The target is a bacterial RNA polymerase sigma-70 region 4 domain-containing protein.

Target sequence: MTPEERQKHAYNLHYRHGMKWREIGEELGGVSVTRARALANSYEQKKEDIKKAVTVWEEKLVLRCNGMGVVDCLRDLNLLNNPESLVLAGPRHLLKEKKMNRKNLSAIADLLQEFGYVKDARTWLGSKPRRRTHCPHCGRKI

Starting minibinder sequence: PSPEFRKYKKAYDDGDLKQLRHAMYGFLMYIYRNGASSKENEELLDMLRKKVLEREEEARAAA

A model of the two together, with the target as the first chain:
Amino acid sequence: MTPEERQKHAYNLHYRHGMKWREIGEELGGVSVTRARALANSYEQKKEDIKKAVTVWEEKLVLRCNGMGVVDCLRDLNLLNNPESLVLAGPRHLLKEKKMNRKNLSAIADLLQEFGYVKDARTWLGSKPRRRTHCPHCGRKI
Amino acid sequence: PSPEFRKYKKAYDDGDLKQLRHAMYGFLMYIYRNGASSKENEELLDMLRKKVLEREEEARAAA
């Protein structure tokens, strides 16, 4: 069991299953009450840190897009909490949505770059497939 | 309590998830637009954030 798995296990035993800290200590191989509580607290802190990171992303979207519309749109598309999926969906697909315009997409792209999900915001925004300039059968330039 | 926060108190007390999100982001935008970052306003915003997160967890558990 990894250290992270021990922390999660201690947390779940107490908060989900109602185990007392002494019993958790025994379950974890004879650790003290203080140690069992510290393991669960470490896991709880990790959960709070993750929640804060998600909150920062959403709040920056609201501020950069001057309202909730983009956040609500991305939430309805199941893209808000998974920026990797947002990158894959792409700007052309997003432009079909009522709340999306090029200004809002520029803000999204800048934030994707700021958070490290894309290397270059303009590349993500402006990528077009090359027109086919080669014959698909033989590969020769047309 | 902040006078601007009074606009969101009904949503904080009685609001569903949609109303709570509207309140949280409305207050956030107010603070940002007016430079109203004070300890009191940041704490009130944190209260709204926590309420939204609690209600989101309730919605997940009900599903």

All structures here, and every gain, loss or neutral effect, are estimates from computation rather than measurements.

## Step 1: Y25W + R49Y

Y25W + R49Y was predicted to impair binding, and the variant could not be placed reliably on the target. In the starting binder, Y25 on helix 2 hydrogen-bonded to target E58 and lay against E59, V62 and M68, while R49 on helix 3 formed a salt bridge with target E59. Tryptophan lacks the hydroxyl and tyrosine the charge, so either change could have been responsible.

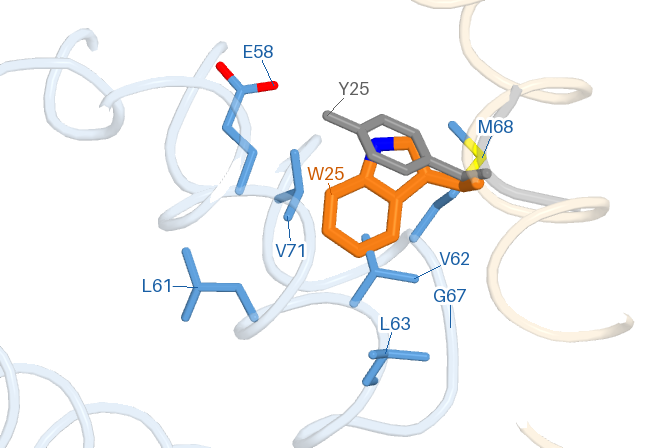
Y25W overlaid on the earlier pose near target E58, V62 and M68, with the old side chain gray, the new one orange and target residues blue. These views use one predicted model apiece and draw its polar contacts as dashes; the text goes by what most predictions agree on, which may be fewer bonds.

## Step 2: R21Y + M29N

With R21Y + M29N, the model judged the binder less likely to bind and found no dependable arrangement. On helix 2, R21 had rested against target R75 despite their like charges, and M29 against target V62, L63 and N66. A short, polar asparagine probably suited that largely hydrophobic patch poorly, though its effect was not separated from the tyrosine's.

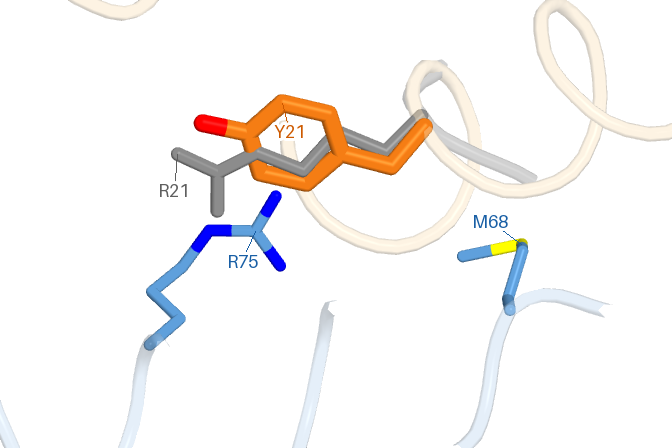
R21Y overlaid on the earlier pose, beside target M68 and R75.

## Step 3: M29G

M29G alone was computed to be unfavorable, leaving the binding mode uncertain. Glycine removed the side chain that had covered target V62 and L63, and it also tends to destabilize helices. Both could have contributed.

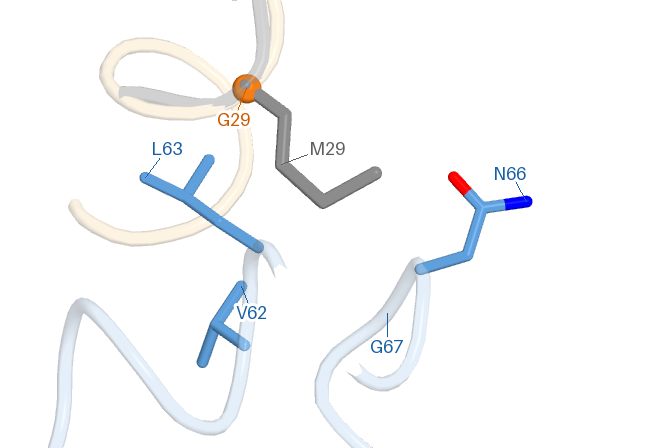
M29G overlaid on the earlier pose, with target V62, L63, N66 and G67.

## Step 4: R33L + R49K

The predicted effect of R33L + R49K was negative, and no convincing complex emerged. Leucine could not replace the hydrogen bond from R33, on helix 2, to target N66. Lysine kept the charge at binder position 49, but with less reach toward target E59.

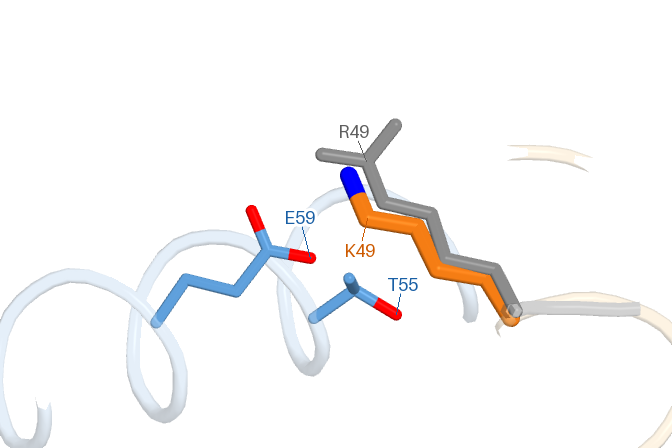
R49K overlaid on the earlier pose, near target T55 and E59.

## Step 5: R33M + R49Q

R33M + R49Q was also predicted to impair binding, with the docking unresolved. Methionine offered target N66 no good hydrogen-bond donor, and neutral glutamine could not form a salt bridge with target E59. The starting design remained the current lead.

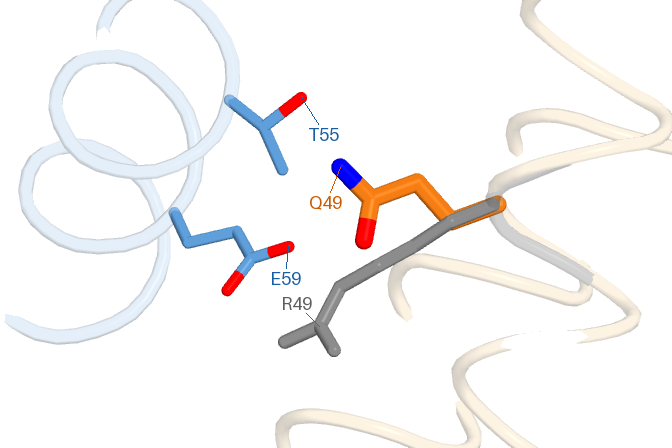
R49Q overlaid on the earlier pose, with target T55 and E59.

## Step 6: Y32H

Y32H was predicted to improve binding and became the current lead. On helix 2, histidine leaned on target L63 just as tyrosine had, while binder Y25 lost its contact with target E59. The smaller ring may have fitted more comfortably, but the contacts did not explain the gain.

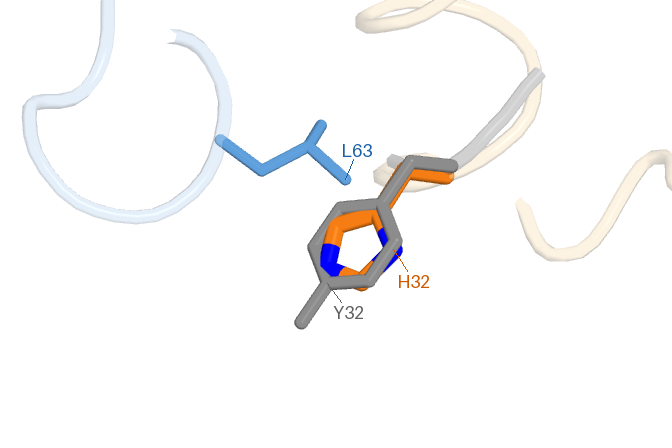
Y32H next to target L63.

## Step 7: L53M + A61L

L53M + A61L left predicted binding about the same and was not kept. On helix 3, methionine lay against target K51 as leucine had, and L61 reached target R16, where alanine had made no lasting contact. A like-charge approach between binder E56 and target E58 also disappeared, without any clear benefit.

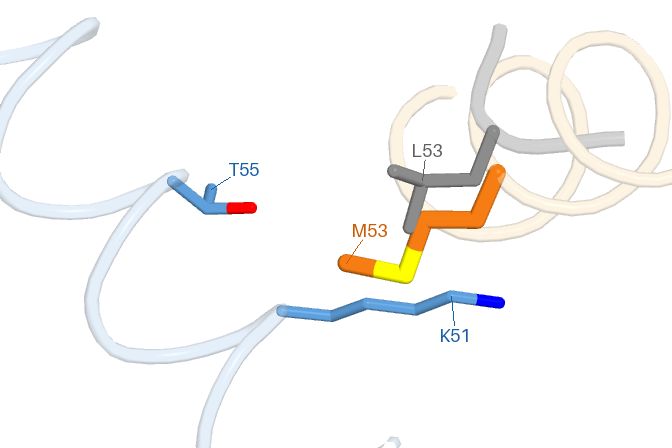
L53M beside target K51 and T55.

## Step 8: L28R + R33H

L28R + R33H was computed to be strongly unfavorable, and the binder had no trustworthy placement. L28, on helix 2, had nestled against target E59 and L63. Arginine might seem a match for the glutamate, but it probably brought charge into a spot needing hydrophobic packing. Histidine may also have missed the hydrogen bond that R33 made to target N66.

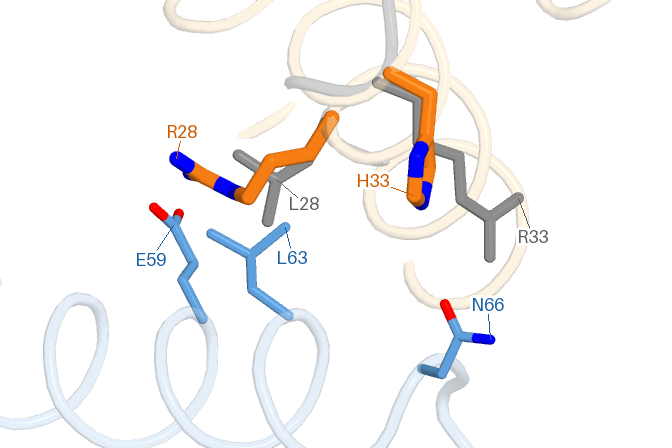
L28R + R33H overlaid on the earlier pose, with target E59, L63 and N66.

## Step 9: R60P

The predicted effect of R60P was neutral, and it was not carried forward. R60, near the end of helix 3, had sat close to the like-charged target K51, whereas proline made no sustained contact. Any relief of repulsion was perhaps offset by proline's cost to the helix.

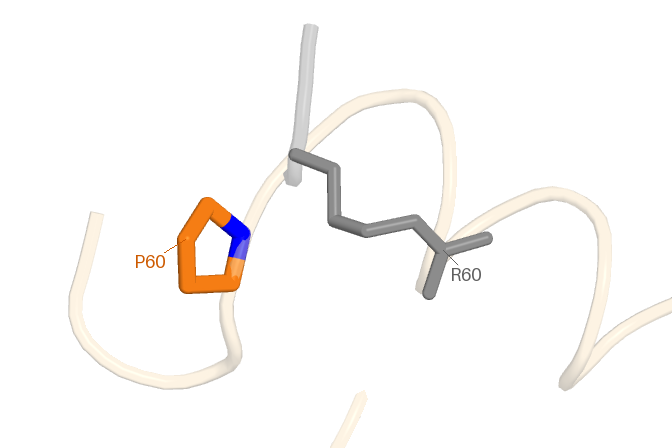
R60P, with the old binder overlaid on the new pose and no target residue near enough to draw.

## Step 10: R21M + L53Y

R21M + L53Y made the binder less likely to bind, by the model, and its position became uncertain. Methionine removed the like charge beside target R75, but perhaps also useful packing. At binder position 53, a rigid ring may have fitted against target K51 less well than leucine.

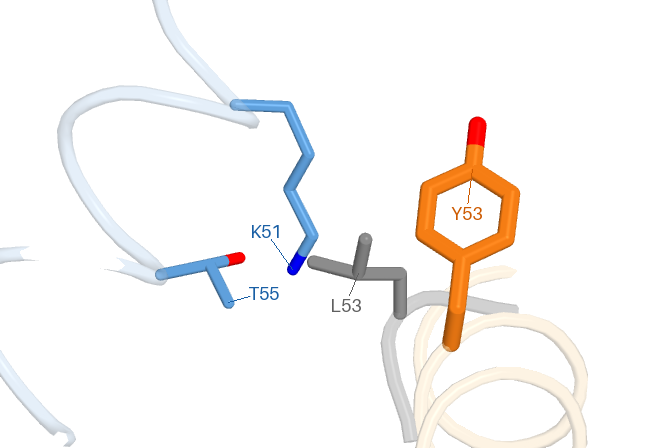
L53Y near target K51 and T55.

## Step 11: R60Y + A61L

R60Y + A61L was computed to be favorable and gave the new current lead. In place of an arginine near target K51, Y60 hydrogen-bonded to target N12, made a backbone hydrogen bond with R16 and packed against that residue. L61 settled on target Y15 and R16. Elsewhere, binder H22 gained a hydrogen bond to target D72, and binder E57 one to target Y11.

The end of helix 3 thus appeared to gain an anchor. A61L had brought no net gain alongside L53M, which pointed toward the tyrosine, although the two changes may have worked together.

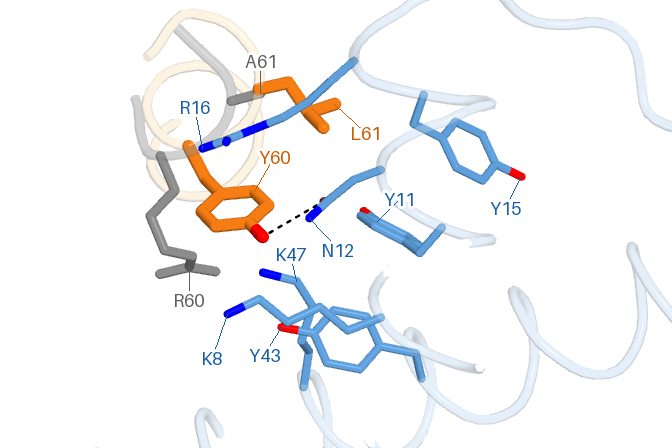
R60Y + A61L near target Y11, N12, Y15 and R16, with the old binder overlaid on the new pose.

## Step 12: E56K + E57N

E56K + E57N was predicted to impair binding severely. On helix 3, E57 had formed salt bridges with target K47 and K51 and a hydrogen bond to Y11; asparagine managed only a hydrogen bond to K47. K56 merely grazed target K51, T55 and E58, and binder Y60 lost its backbone hydrogen bond with target R16. Shifting the charge toward positive opposite these lysines was the likely problem.

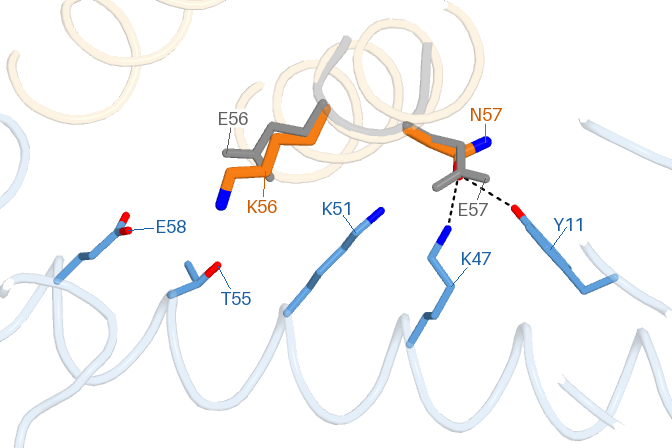
E56K + E57N with target Y11, K47, K51, T55 and E58.

## Step 13: R33N + L53M

The model rated R33N + L53M more likely to bind, so both changes entered the current lead. N33 preserved the hydrogen bond to target N66 with a shorter, neutral side chain. M53 kept the packing on target K51 and added a backbone hydrogen bond there, along with contact to K52. Methionine had not made these additions in step 7, so they may have depended on the surrounding changes, and neither substitution could take sole credit.

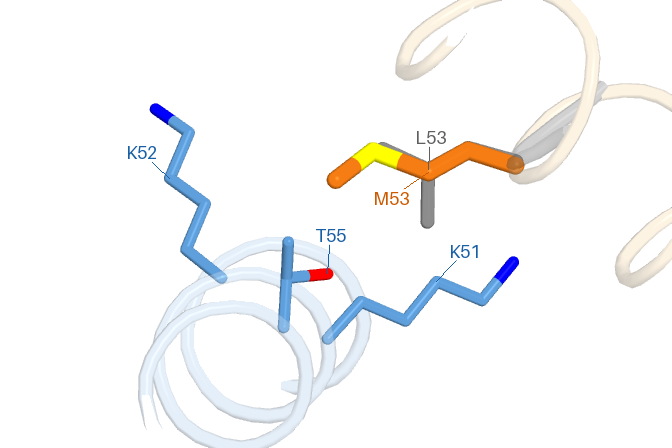
L53M with target K51, K52 and T55.

## Step 14: R21P + L61M

The predicted effect of R21P + L61M was strongly negative, with no credible bound structure. Proline gave up the binder's R21 contact with target R75 and may have distorted helix 2. Methionine seemed the milder change, though it could have loosened the packing of L61 against target Y15 and R16.

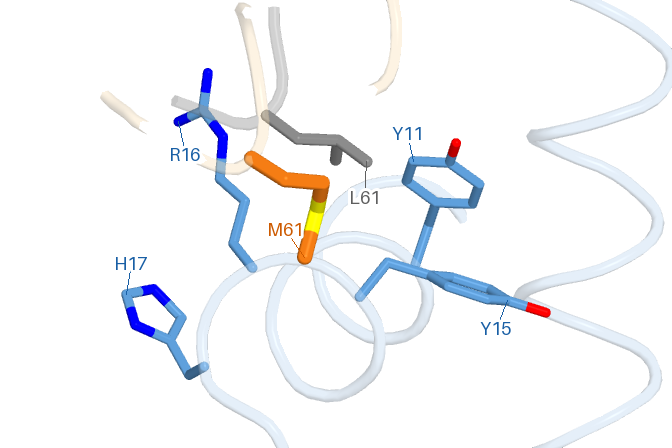
L61M overlaid on the earlier pose, near target Y11, Y15, R16 and H17.

## Step 15: R21E + M24K

R21E + M24K made little difference to predicted binding and was set aside. E21 formed a salt bridge with target R75 but approached the like-charged E58. On helix 2, K24 paired with target E59, which methionine had only brushed, and binder E56 paired with target K51. However, binder Y25 lost its packing on target V71 and its hydrogen bond to R75, and binder M53 lost its backbone hydrogen bond with K51. The gains and losses apparently cancelled.

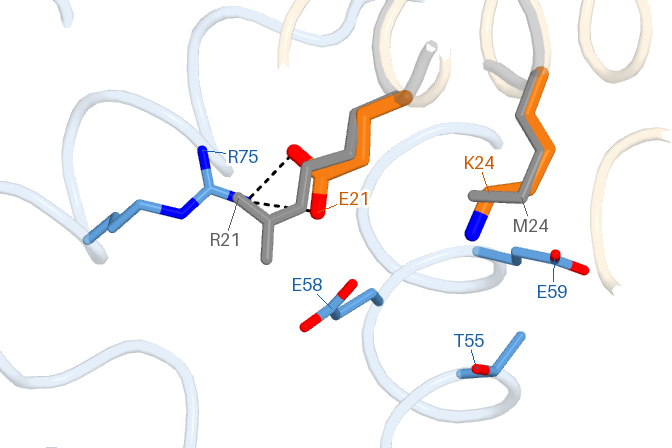
R21E + M24K with target T55, E58, E59 and R75.

## Step 16: M24S + F27M

M24S + F27M was predicted to improve binding and was adopted as the current lead. M24 had only skimmed target E59, and neither S24 nor the old or new residue at position 27 contacted the target consistently. The contacts offered no explanation; an indirect effect on how helix 2 sat was possible.

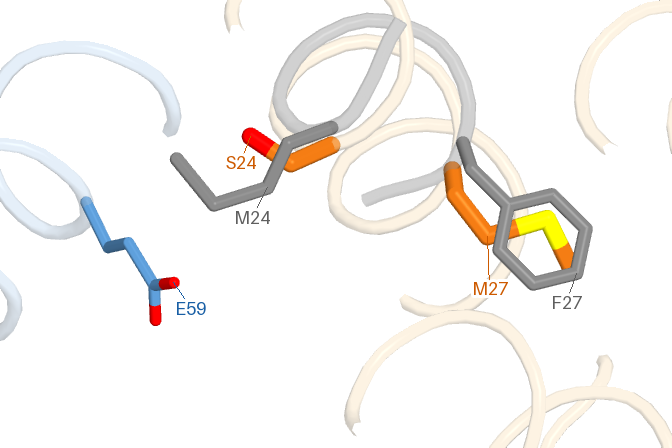
M24S + F27M near target E59.

## Step 17: R21E + H32F

R21E + H32F left the binder far less likely to bind, by the model, and without a well-defined pose. Binder R21 had lain against target R75, and H32 against L63. Since R21E had been tolerated alongside M24K, suspicion fell on phenylalanine, which resembles the less favorable original tyrosine. The background differed, however, so the glutamate was not cleared.

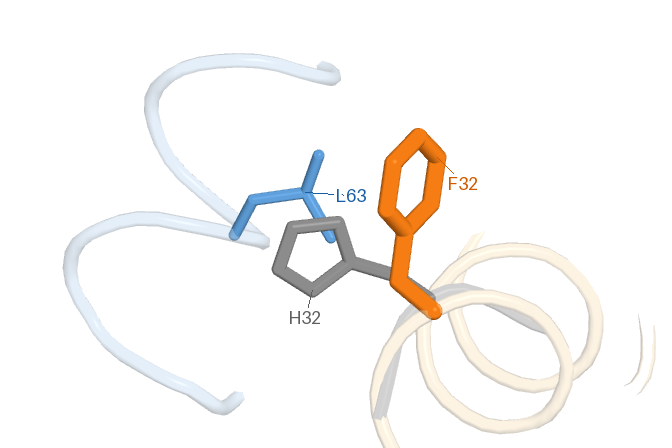
H32F overlaid on the earlier pose, beside target L63.

## Step 18: G26A + M29F

G26A + M29F was computed to be highly unfavorable. On helix 2, alanine made only glancing contact with target M68, as glycine had. M29 had fitted against target V62, N66 and G67, but phenylalanine retained only N66. Binder Y25 gained packing on target E58, while binder N33, M53 and Y60 lost their hydrogen bond to N66, packing on K52 and packing on R16, respectively. Such scattered losses suggested that the added bulk had shifted the binder.

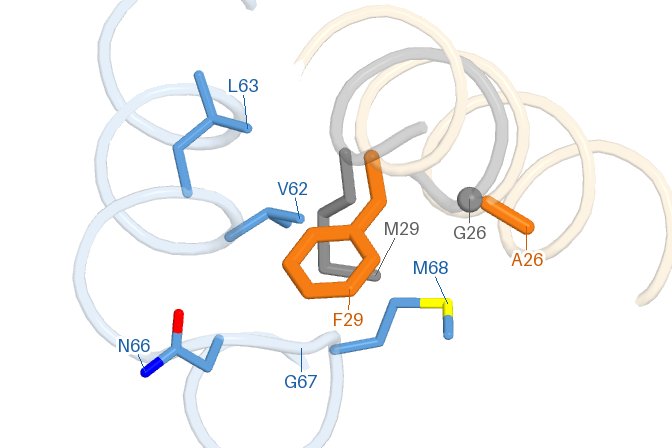
G26A + M29F with target V62, L63, N66, G67 and M68.

## Step 19: R49K + Y60F

R49K + Y60F was predicted to impair binding substantially. K49 kept the salt bridge to target E59. F60, however, lost the tyrosine's hydrogen bonds with target N12 and R16 and only skirted R16 and K47, while binder M53 slipped off target K52. The missing hydroxyl was the likelier cause, though the lysine may have contributed.

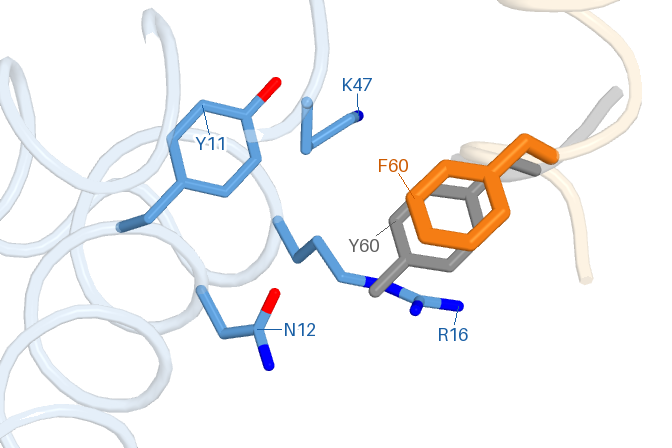
Y60F with target Y11, N12, R16 and K47.

## What the target wants

The best design came from step 16 and carried M24S + F27M + Y32H + R33N + L53M + R60Y + A61L. It was predicted to bind far better than the starting design, with a confidently modelled interface.

Final sequence: PSPEFRKYKKAYDDGDLKQLRHASYGMLMYIHNNGASSKENEELLDMLRKKVMEREEEAYLAA

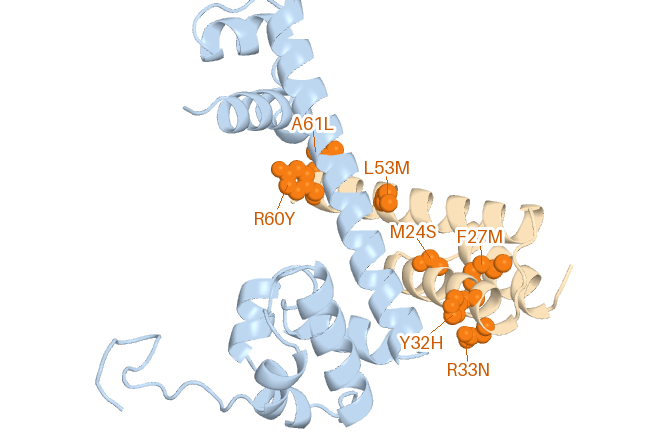
The whole final complex, with the target pale blue, the binder pale orange and side chains that differ from the start as orange spheres.

On helix 2, the predictions favored aliphatic packing supported by hydrogen bonds. Binder L28 covered target E59 and L63, and flexible M29 fitted against V62, N66 and G67. Y25 packed on target V62, M68 and V71 while hydrogen-bonding to E58 and R75. Around these, the favored residues were H22 bonding to target D72, compact H32 beside L63, and N33 bonding to N66. S24 and M27 were favored as a pair, for unclear reasons.

On helix 3, they favored complementary charges, with binder R49 facing target E59 and binder E57 facing K47, K51 and Y11. Flexible M53 lay along target K51 and K52. At the helix end, Y60 offered a ring and a hydroxyl to the target's N12 and R16 patch, and hydrophobic L61 rested on Y15.

The predictions argued against glycine at binder position 29 and, less certainly because the changes came in pairs, against asparagine or phenylalanine there, charge at 28, nonpolar residues at 33, phenylalanine at 32 or 60, and loss of the acid at 57. No variant replacing R21 improved predicted binding, despite its like-charged neighbor, target R75, so adding salt bridges was not enough in itself.